Substitutions in a minibinder directed at a Bacteroidota DUF4440 protein

The target was a DUF4440 domain-containing protein from Bacteroidota, possibly represented here by a single domain. Its site combined helices, strands and loops, and the binder was a helical protein of 89 residues. Binding was never measured; all structures and outcomes were computational predictions.

Target sequence: MDNKKLETLHSDLLKAWNNQDATKMASLFTDNGESIGFDGSLYKGRDEIEAEISKIFNHHQTAIYVWKVKDMRFLKPEVAILRAIVGMIPPGQKAINPAANAIQTITAVKQNDVWKVDLFQNTPAQFHGRPEMADEFTKELSALVK

Starting binder sequence: GRSLAEQIAEAMEEAIREAGEDPDPEEVAERAEEMAEALLERARELLESGDYSEGEIILRLARFVIFYAGLPPETAREFAELALEEVRR

Co-folded model of the target and the binder:
Amino acid sequence: MDNKKLETLHSDLLKAWNNQDATKMASLFTDNGESIGFDGSLYKGRDEIEAEISKIFNHHQTAIYVWKVKDMRFLKPEVAILRAIVGMIPPGQKAINPAANAIQTITAVKQNDVWKVDLFQNTPAQFHGRPEMADEFTKELSALVK
Amino acid sequence: GRSLAEQIAEAMEEAIREAGEDPDPEEVAERAEEMAEALLERARELLESGDYSEGEIILRLARFVIFYAGLPPETAREFAELALEEVRR
């Protein structure tokens, strides 16, 4: 049950991004939760996360996440780490841009029986000198694109 | 002399065509203008912070372009360099 709740927390986070819903996305974080973006930008706290993501959605069409959860570990009954692979489909395109492929990690905590994101990190996935690994990463994600 | 926005628009159209789609020139031009403004703003923020070397700024800007504009890495690095050069003027 908690495995499914963690998976739902992650999918809700990415669906909020795909729907350009900054308020919903920020609401999934703890009050003092942090977000580290693909470019290394660090936002501290739910209010800053909401403000910065709102600016993005107000001024940009954004790429759409495609994702697959790879692992979930419970450090304690109320503290967990989820790891996923992600890719993005840019506006006006139908295929994943491999340059934006990433490994996402969330550290989640359960507060009042609700799982929230305490740390989100969207780390660029690079396979230096191993193009077949990059191709397999993209291929796995592309199988999820309709 | 083409503007940063015009150069970004050309690259976006090429990326869309290479992905097998037909770009909408008006939509791409609007996205490119917004992207150019955001990229220059981001470059100013990183430069004015005093926290980053030139190489770190270029890397962060290139990742910004990859993520938000959907452009290839070499193209994104070129735009990152152009943006930093422009804000230093």
């Amino acid at each position: 049950m908690d495995n499914k709740k963690l998976e739902t927390l992650h999918s809700d986070l990415l669906k909020a991004w795909n729907n350009q819903d900054a308020t919903k996305m920020a609401s999934l974080f703890t009050d003092n939760g942090e977000s580290i973006g693909f470019d290394g930008s660090l936002y501290k706290g739910r209010d800053e996360i909401e403000a910065e993501i709102s600016k993005i959605f107000n001024h940009h069409q954004t790429a759409i996440y495609v994702w697959k959860v790879k692992d979930m570990r419970f450090l304690k009954p109320e503290v967990a780490i989820l790891r996923a692979i992600v890719g993005m489909i840019p506006p006006g395109q139908k295929a994943i841009n491999p340059a934006a492929n990433a490994i996402q990690t969330i550290t989640a905590v359960k507060q009042n029986d609700v799982w929230k994101v305490d740390l989100f990190q969207n780390t660029p996935a690079q396979f230096h000198g191993r193009p077949e690994m990059a191709d397999e990463f993209t291929k796995e994600l592309s199988a999820l694109v309709k | 002399g083409r503007s940063l926005a015009e150069q970004i628009a050309e690259a976006m159209e090429e990326a869309i065509r290479e992905a097998g789609e037909d770009p909408d020139p008006e939509e791409v031009a609007e996205r490119a203008e917004e992207m150019a403004e955001a990229l220059l703003e981001r470059a100013r923020e990183l430069l004015e912070s005093g926290d980053y070397s030139e190489g770190e700024i270029i890397l962060r800007l290139a990742r910004f372009v990859i993520f938000y504009a959907g452009l290839p890495p070499e193209t994104a690095r070129e735009f990152a360099e152009l943006a930093l050069e422009e804000v230093r003027r």

Initially, the binder's third helix lay against target Trp17, Phe38, Ile56 and Met88. Its second helix reached target His59, and its first helix and adjoining loop met target Gln93 and Lys94.

With serine in place of Glu34 and leucine in place of Gly70, predicted binding fell sharply from the starting level. Glu34 had rested on target His59, and loop residue Gly70 had grazed target Pro90, Gln93 and Asn97. Leucine may have crowded that loop, but the mutant could not be placed reliably, and the starting design was kept.

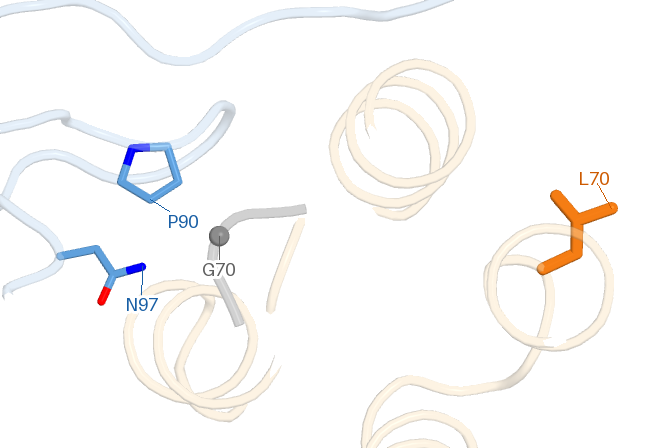
Leucine (orange) in place of Gly70 (gray), overlaid on the earlier pose near target Pro90 and Asn97 (blue). Throughout, dashed lines are the polar contacts of just the one model drawn; the text follows the consensus of the predictions, so the two can differ.

Glycine in place of Glu34, with histidine in place of Phe67, improved predicted binding. Gly34 only brushed target His59 and His60, while binder Met35, Ala38 and Glu41 gained contacts with that pair, suggesting that removing the side chain let the second helix settle closer. His67 retained the ring packing against target Phe38 and Met88 but lost Trp17. Both substitutions were carried forward.

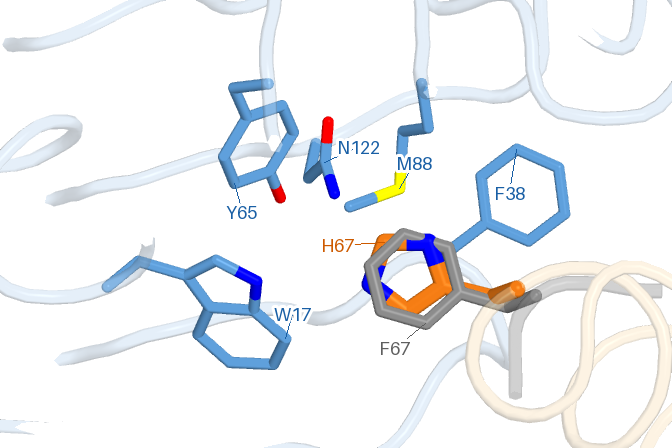
Histidine in place of Phe67, with target Trp17, Phe38 and Met88.

Leucine in place of Ala38 and glutamine in place of Tyr68 gave a better predicted binder. Alanine had reached only target His59, whereas leucine also covered Lys55 and Ile56, plausibly burying more nonpolar surface. Gln68 gave up tyrosine's contact with target Trp17, kept Ile56 and hydrogen-bonded to His60. This mutant became the best design so far.

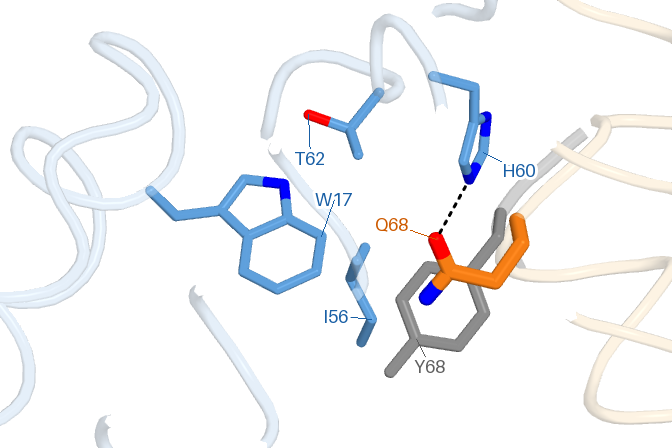
Glutamine in place of Tyr68, with target Trp17, Ile56 and His60.

Introducing threonine in place of Ser3 and glutamate in place of Asp51 left predicted affinity about the same. Neither loop position contacted the target consistently, before or after, and these conservative substitutions were not retained.

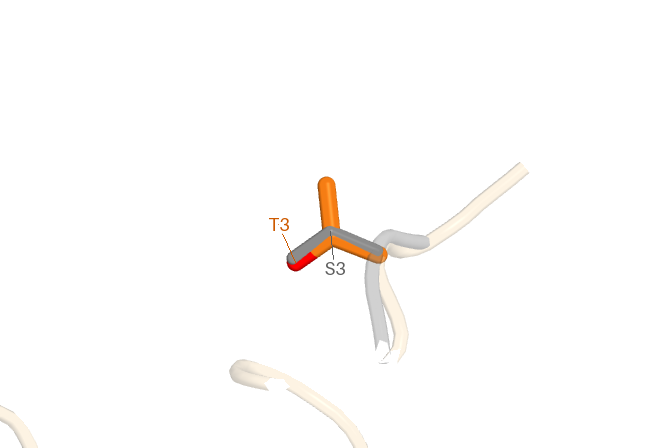
Threonine in place of Ser3, with no target residue close enough to draw.

The mutant bearing phenylalanine in place of Leu38 and methionine in place of Arg60 was predicted to bind better than the best design so far. The new ring lay against target Ile56 and His59, releasing Lys55, and binder Phe64 also gained Ile56. Met60 traded arginine's hydrogen bond to the target Gly40 backbone for packing against Ser41. Nonpolar packing apparently outweighed the lost polar contacts, including binder Glu41's salt bridge to target Lys55. Both substitutions were adopted.

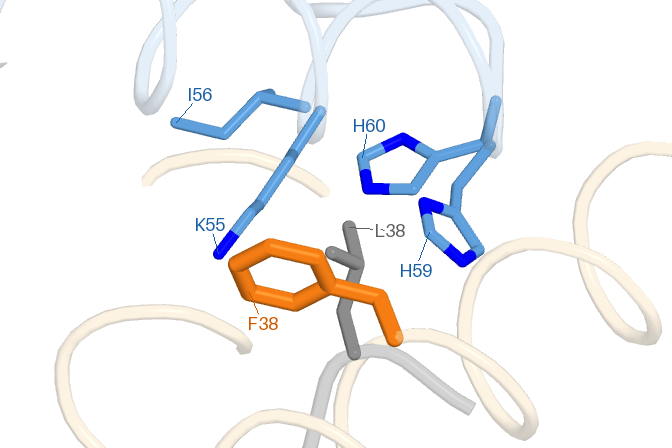
Phenylalanine in place of Leu38, with target Lys55, Ile56 and His59.

The model suggested that serine in place of Ala15 and phenylalanine in place of Arg42 greatly hindered recognition. Ala15 had lightly touched target Gln93, and Arg42 target Asp39, Ser41 and Tyr43. A bulky, uncharged ring may have suited this polar patch poorly, but no dependable pose emerged to show it. The pair was discarded.

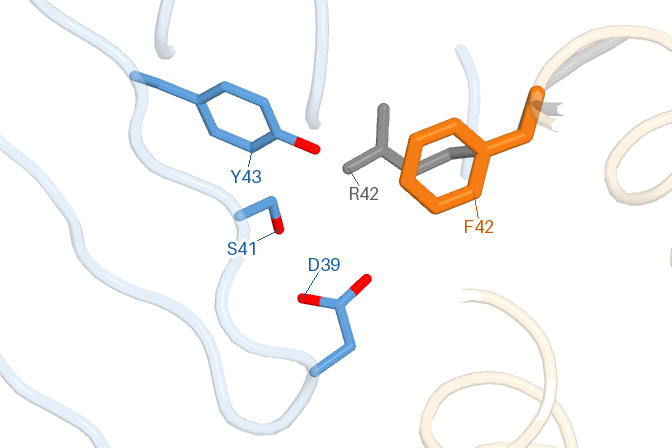
Phenylalanine in place of Arg42, overlaid on the earlier pose near target Asp39, Ser41 and Tyr43.

For lysine in place of Glu21 and leucine in place of Glu45, the predicted change in binding was steeply downward. Lys21 still lay against target Lys94, now pairing like charges. Glu45 had formed a salt bridge with target Lys55, despite sitting near Glu52, whereas leucine made no lasting contact. Both changes plausibly worsened the charge match, and neither was kept.

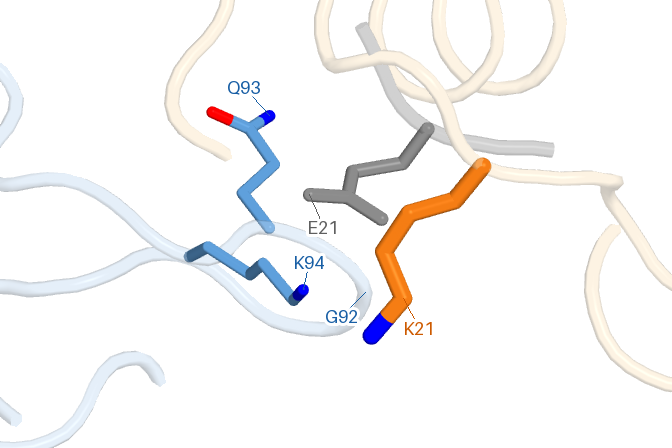
Lysine in place of Glu21, with target Gln93 and Lys94.

Asparagine in place of both Arg31 and Arg63 had little effect on predicted binding. Asn31 lost arginine's packing on target Pro91 but stayed against Gln61 and hydrogen-bonded to its backbone. Asn63, like arginine, lay against target Phe38 and Asp39. Neither positive charge seemed essential, and the best design so far stood.

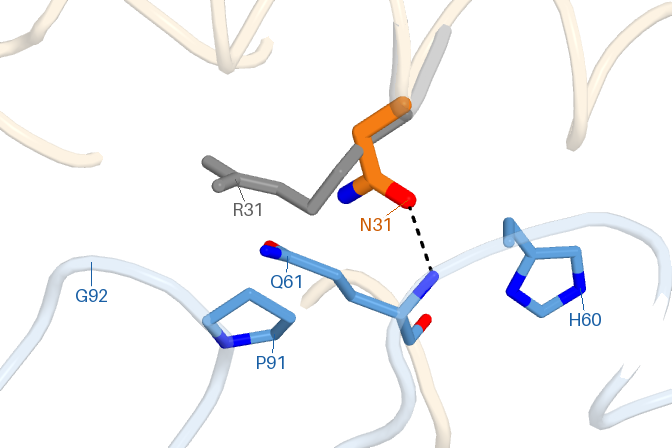
Asparagine in place of Arg31, with target Gln61 and Pro91.

Glycine in place of Met60 and alanine in place of Gln68 made a much worse predicted binder. Gly60 lost target Ser41 and only skimmed Asp39. Gln68 had by now packed against target Trp17 and Thr62 and hydrogen-bonded to the Ala63 backbone; alanine offered only a bond between backbones. Lost packing, and perhaps a helix loosened by glycine, could explain the decline. The mutant was dropped.

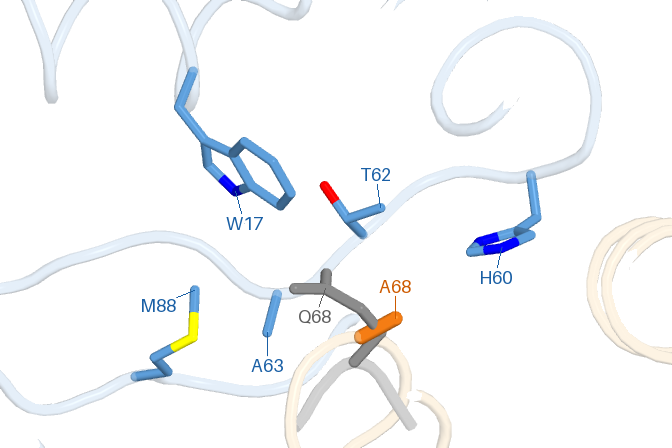
Alanine in place of Gln68, with target Trp17, Thr62 and Ala63.

Introducing methionine in place of Glu21 and lysine in place of Glu45 lowered predicted affinity. Met21 still packed against target Lys94, without a complementary charge. Lys45 reversed glutamate's relationships, bridging to target Glu52 while approaching the like-charged Lys55. As in the earlier mutant at these positions, binder Ile16 lost target Gly92. Both glutamates stayed.

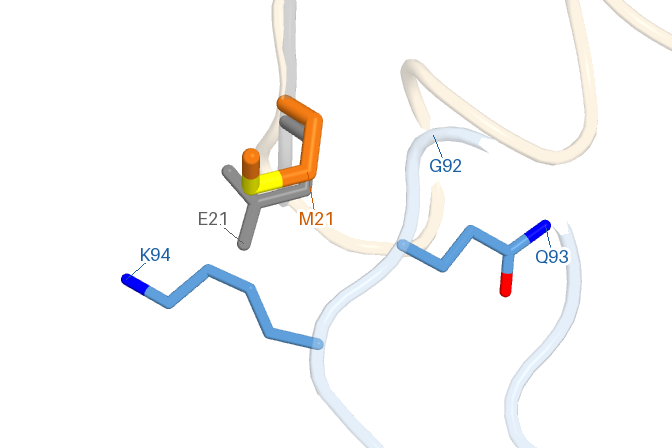
Methionine in place of Glu21, with target Gly92 and Lys94.

The mutant bearing asparagine in place of Ile16 and phenylalanine in place of Ile66 was expected to bind far less well than the best design so far. Asn16 exchanged packing on target Gly92 for a hydrogen bond to Gln93. Phe66 kept target Ala99 and reached Phe38, but lost the backbone hydrogen bond involving Asn97, while binder Arg63 lost target Phe38. The larger ring may have displaced its neighbor. Neither substitution was retained.

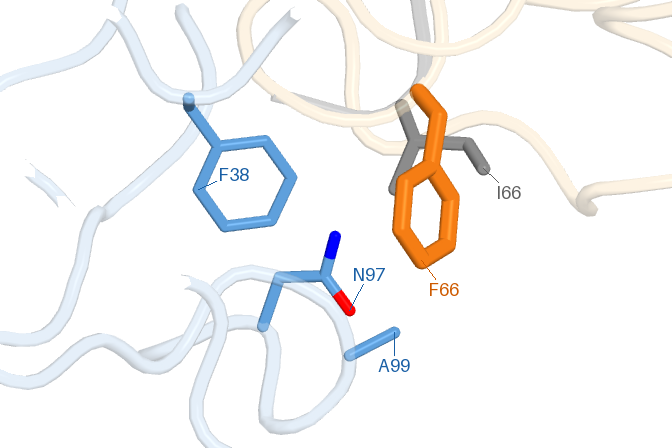
Phenylalanine in place of Ile66, with target Phe38, Asn97 and Ala99.

According to the model, glutamate in place of Arg31 and arginine in place of Glu37 hindered recognition. Glu31 lost target Pro91 and hydrogen-bonded to the Gln61 backbone, just as the tolerated asparagine had. Arg37 packed against target His59, which glutamate had scarcely reached. These contacts did not explain the decline, and the pair was set aside.

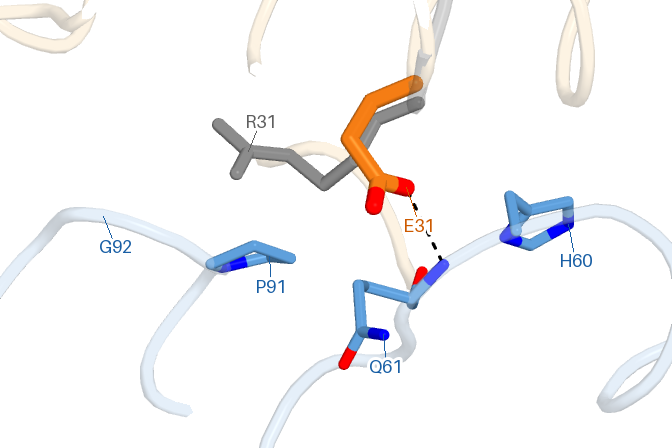
Glutamate in place of Arg31, with target Gln61 and Pro91.

With arginine in place of both Ala15 and Gly70, predicted binding dropped steeply, and no reliable pose was found. Ala15 had grazed target Gln93, and Gly70 target Pro90 and Asn97. Long charged side chains may not have fitted beside this target loop. The small residues were kept.

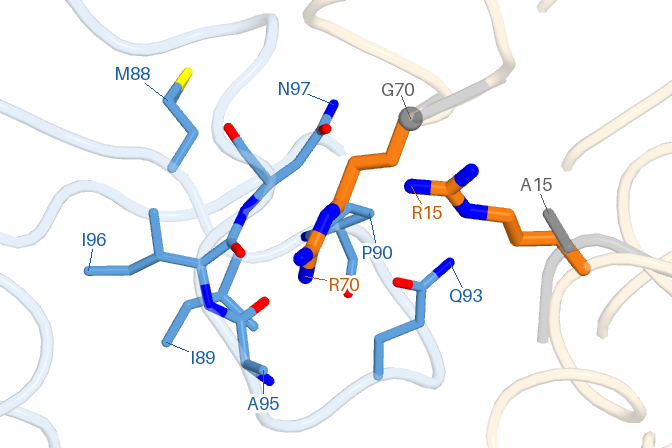
Arginine in place of Ala15 and Gly70, overlaid on the earlier pose near target Pro90, Gln93 and Asn97.

Phenylalanine in place of Arg31, with alanine in place of binder Phe38, greatly weakened predicted binding. Phe31 kept target Gln61 and Pro91 and added His60. Ala38 held target His59 but lost Ile56, as did binder Phe64. This suggested that the nonpolar cover over Ile56 mattered, although the substitutions were not tested separately. The mutant was rejected.

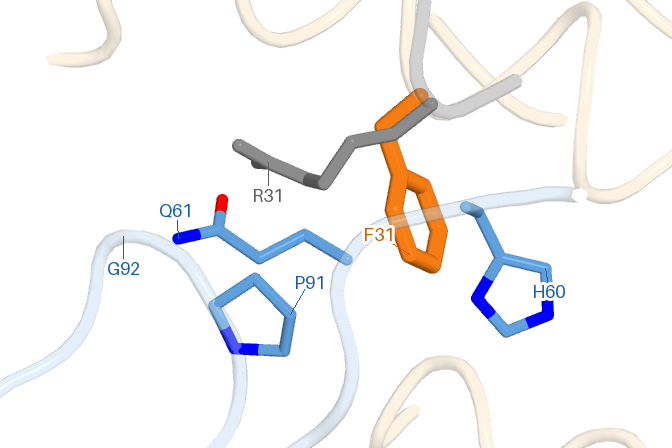
Phenylalanine in place of Arg31, with target His60, Gln61 and Pro91.

Serine in place of Gly34 and arginine in place of Met60 yielded a worse predicted binder. Ser34 packed against target His59 and His60 and hydrogen-bonded to the His59 backbone. Arg60 left target Ser41 and restored its bond to the Gly40 backbone. The new bonds may not have repaid the cost of removing water from polar groups, and neither substitution was kept.

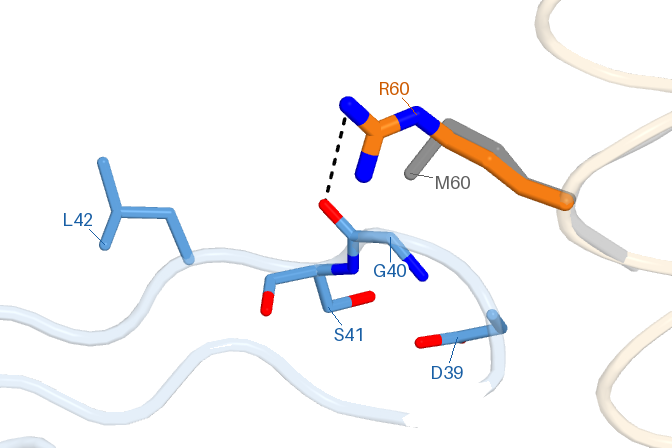
Arginine in place of Met60, with target Gly40 and Ser41.

Introducing methionine in place of both Gly34 and Phe64 sharply lowered predicted affinity. Met34 pressed against target His59 and His60, where glycine had left room. Met64 lost phenylalanine's packing on target Ile56 and His60 and merely grazed Asp39. Binder Arg31 and Gln68 also lost contacts, suggesting a shifted interface. The pair was discarded.

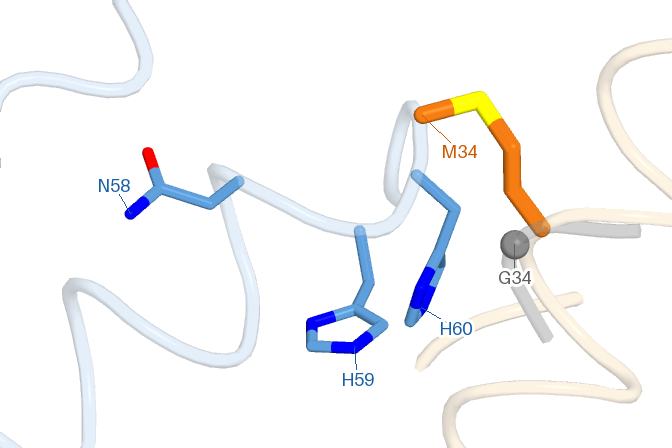
Methionine in place of Gly34, with target His59 and His60.

The mutant bearing leucine in place of Ile66 and proline in place of Gly70 was predicted to bind far worse than the best design so far. Leu66 kept the backbone hydrogen bond with target Asn97 but lost Ala99. Pro70 packed against target Pro90 and Gln93, while binder Ile16 and Ala19 lost that loop, as though the rigid ring had pushed it away. Neither substitution was retained.

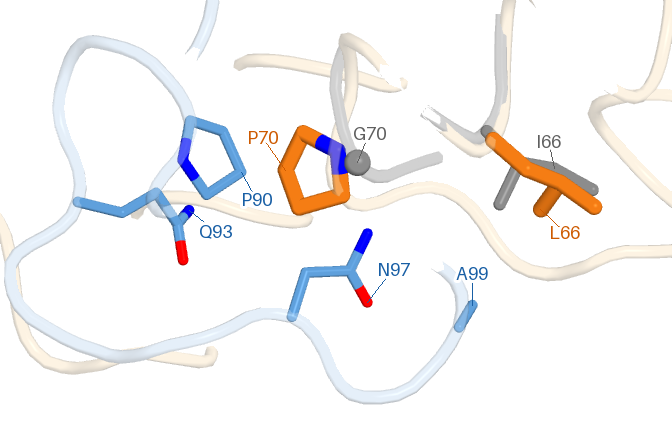
Leucine in place of Ile66 and proline in place of Gly70, with target Pro90, Gln93, Asn97 and Ala99.

The best design overall carried Gly34, Phe38, Met60, His67 and Gln68. It was predicted to bind far better than the starting design, with a confidently modelled interface.

Final binder sequence: GRSLAEQIAEAMEEAIREAGEDPDPEEVAERAEGMAEFLLERARELLESGDYSEGEIILMLARFVIHQAGLPPETAREFAELALEEVRR

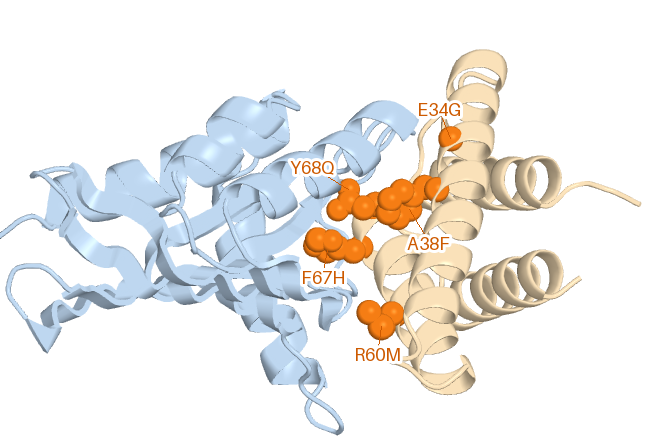
The final complex, with the target pale blue, the binder pale orange and side chains differing from the start as orange spheres.

Because substitutions came in pairs, preferences at single positions remained inferences. The predictions favored aromatic rings at binder positions 38 and 64 over target Ile56 and the neighboring histidines, with glycine at 34 leaving room. Along the binder's third helix, they favored Met60 against target Ser41, Ile66 against Ala99, His67 against Phe38 and Met88, and Gln68 reaching Trp17 and the Ala63 backbone. At the edges, they favored nonpolar binder Ile16 beside target Gly92, and glutamates at binder positions 21 and 45 facing target Lys94 and Lys55. Binder positions 31 and 63 tolerated asparagine. The predictions disfavored trimming the central side chains, replacing those glutamates, or enlarging binder Ala15, Gly34 or Gly70, and an added hydrogen bond did not by itself signal a better design.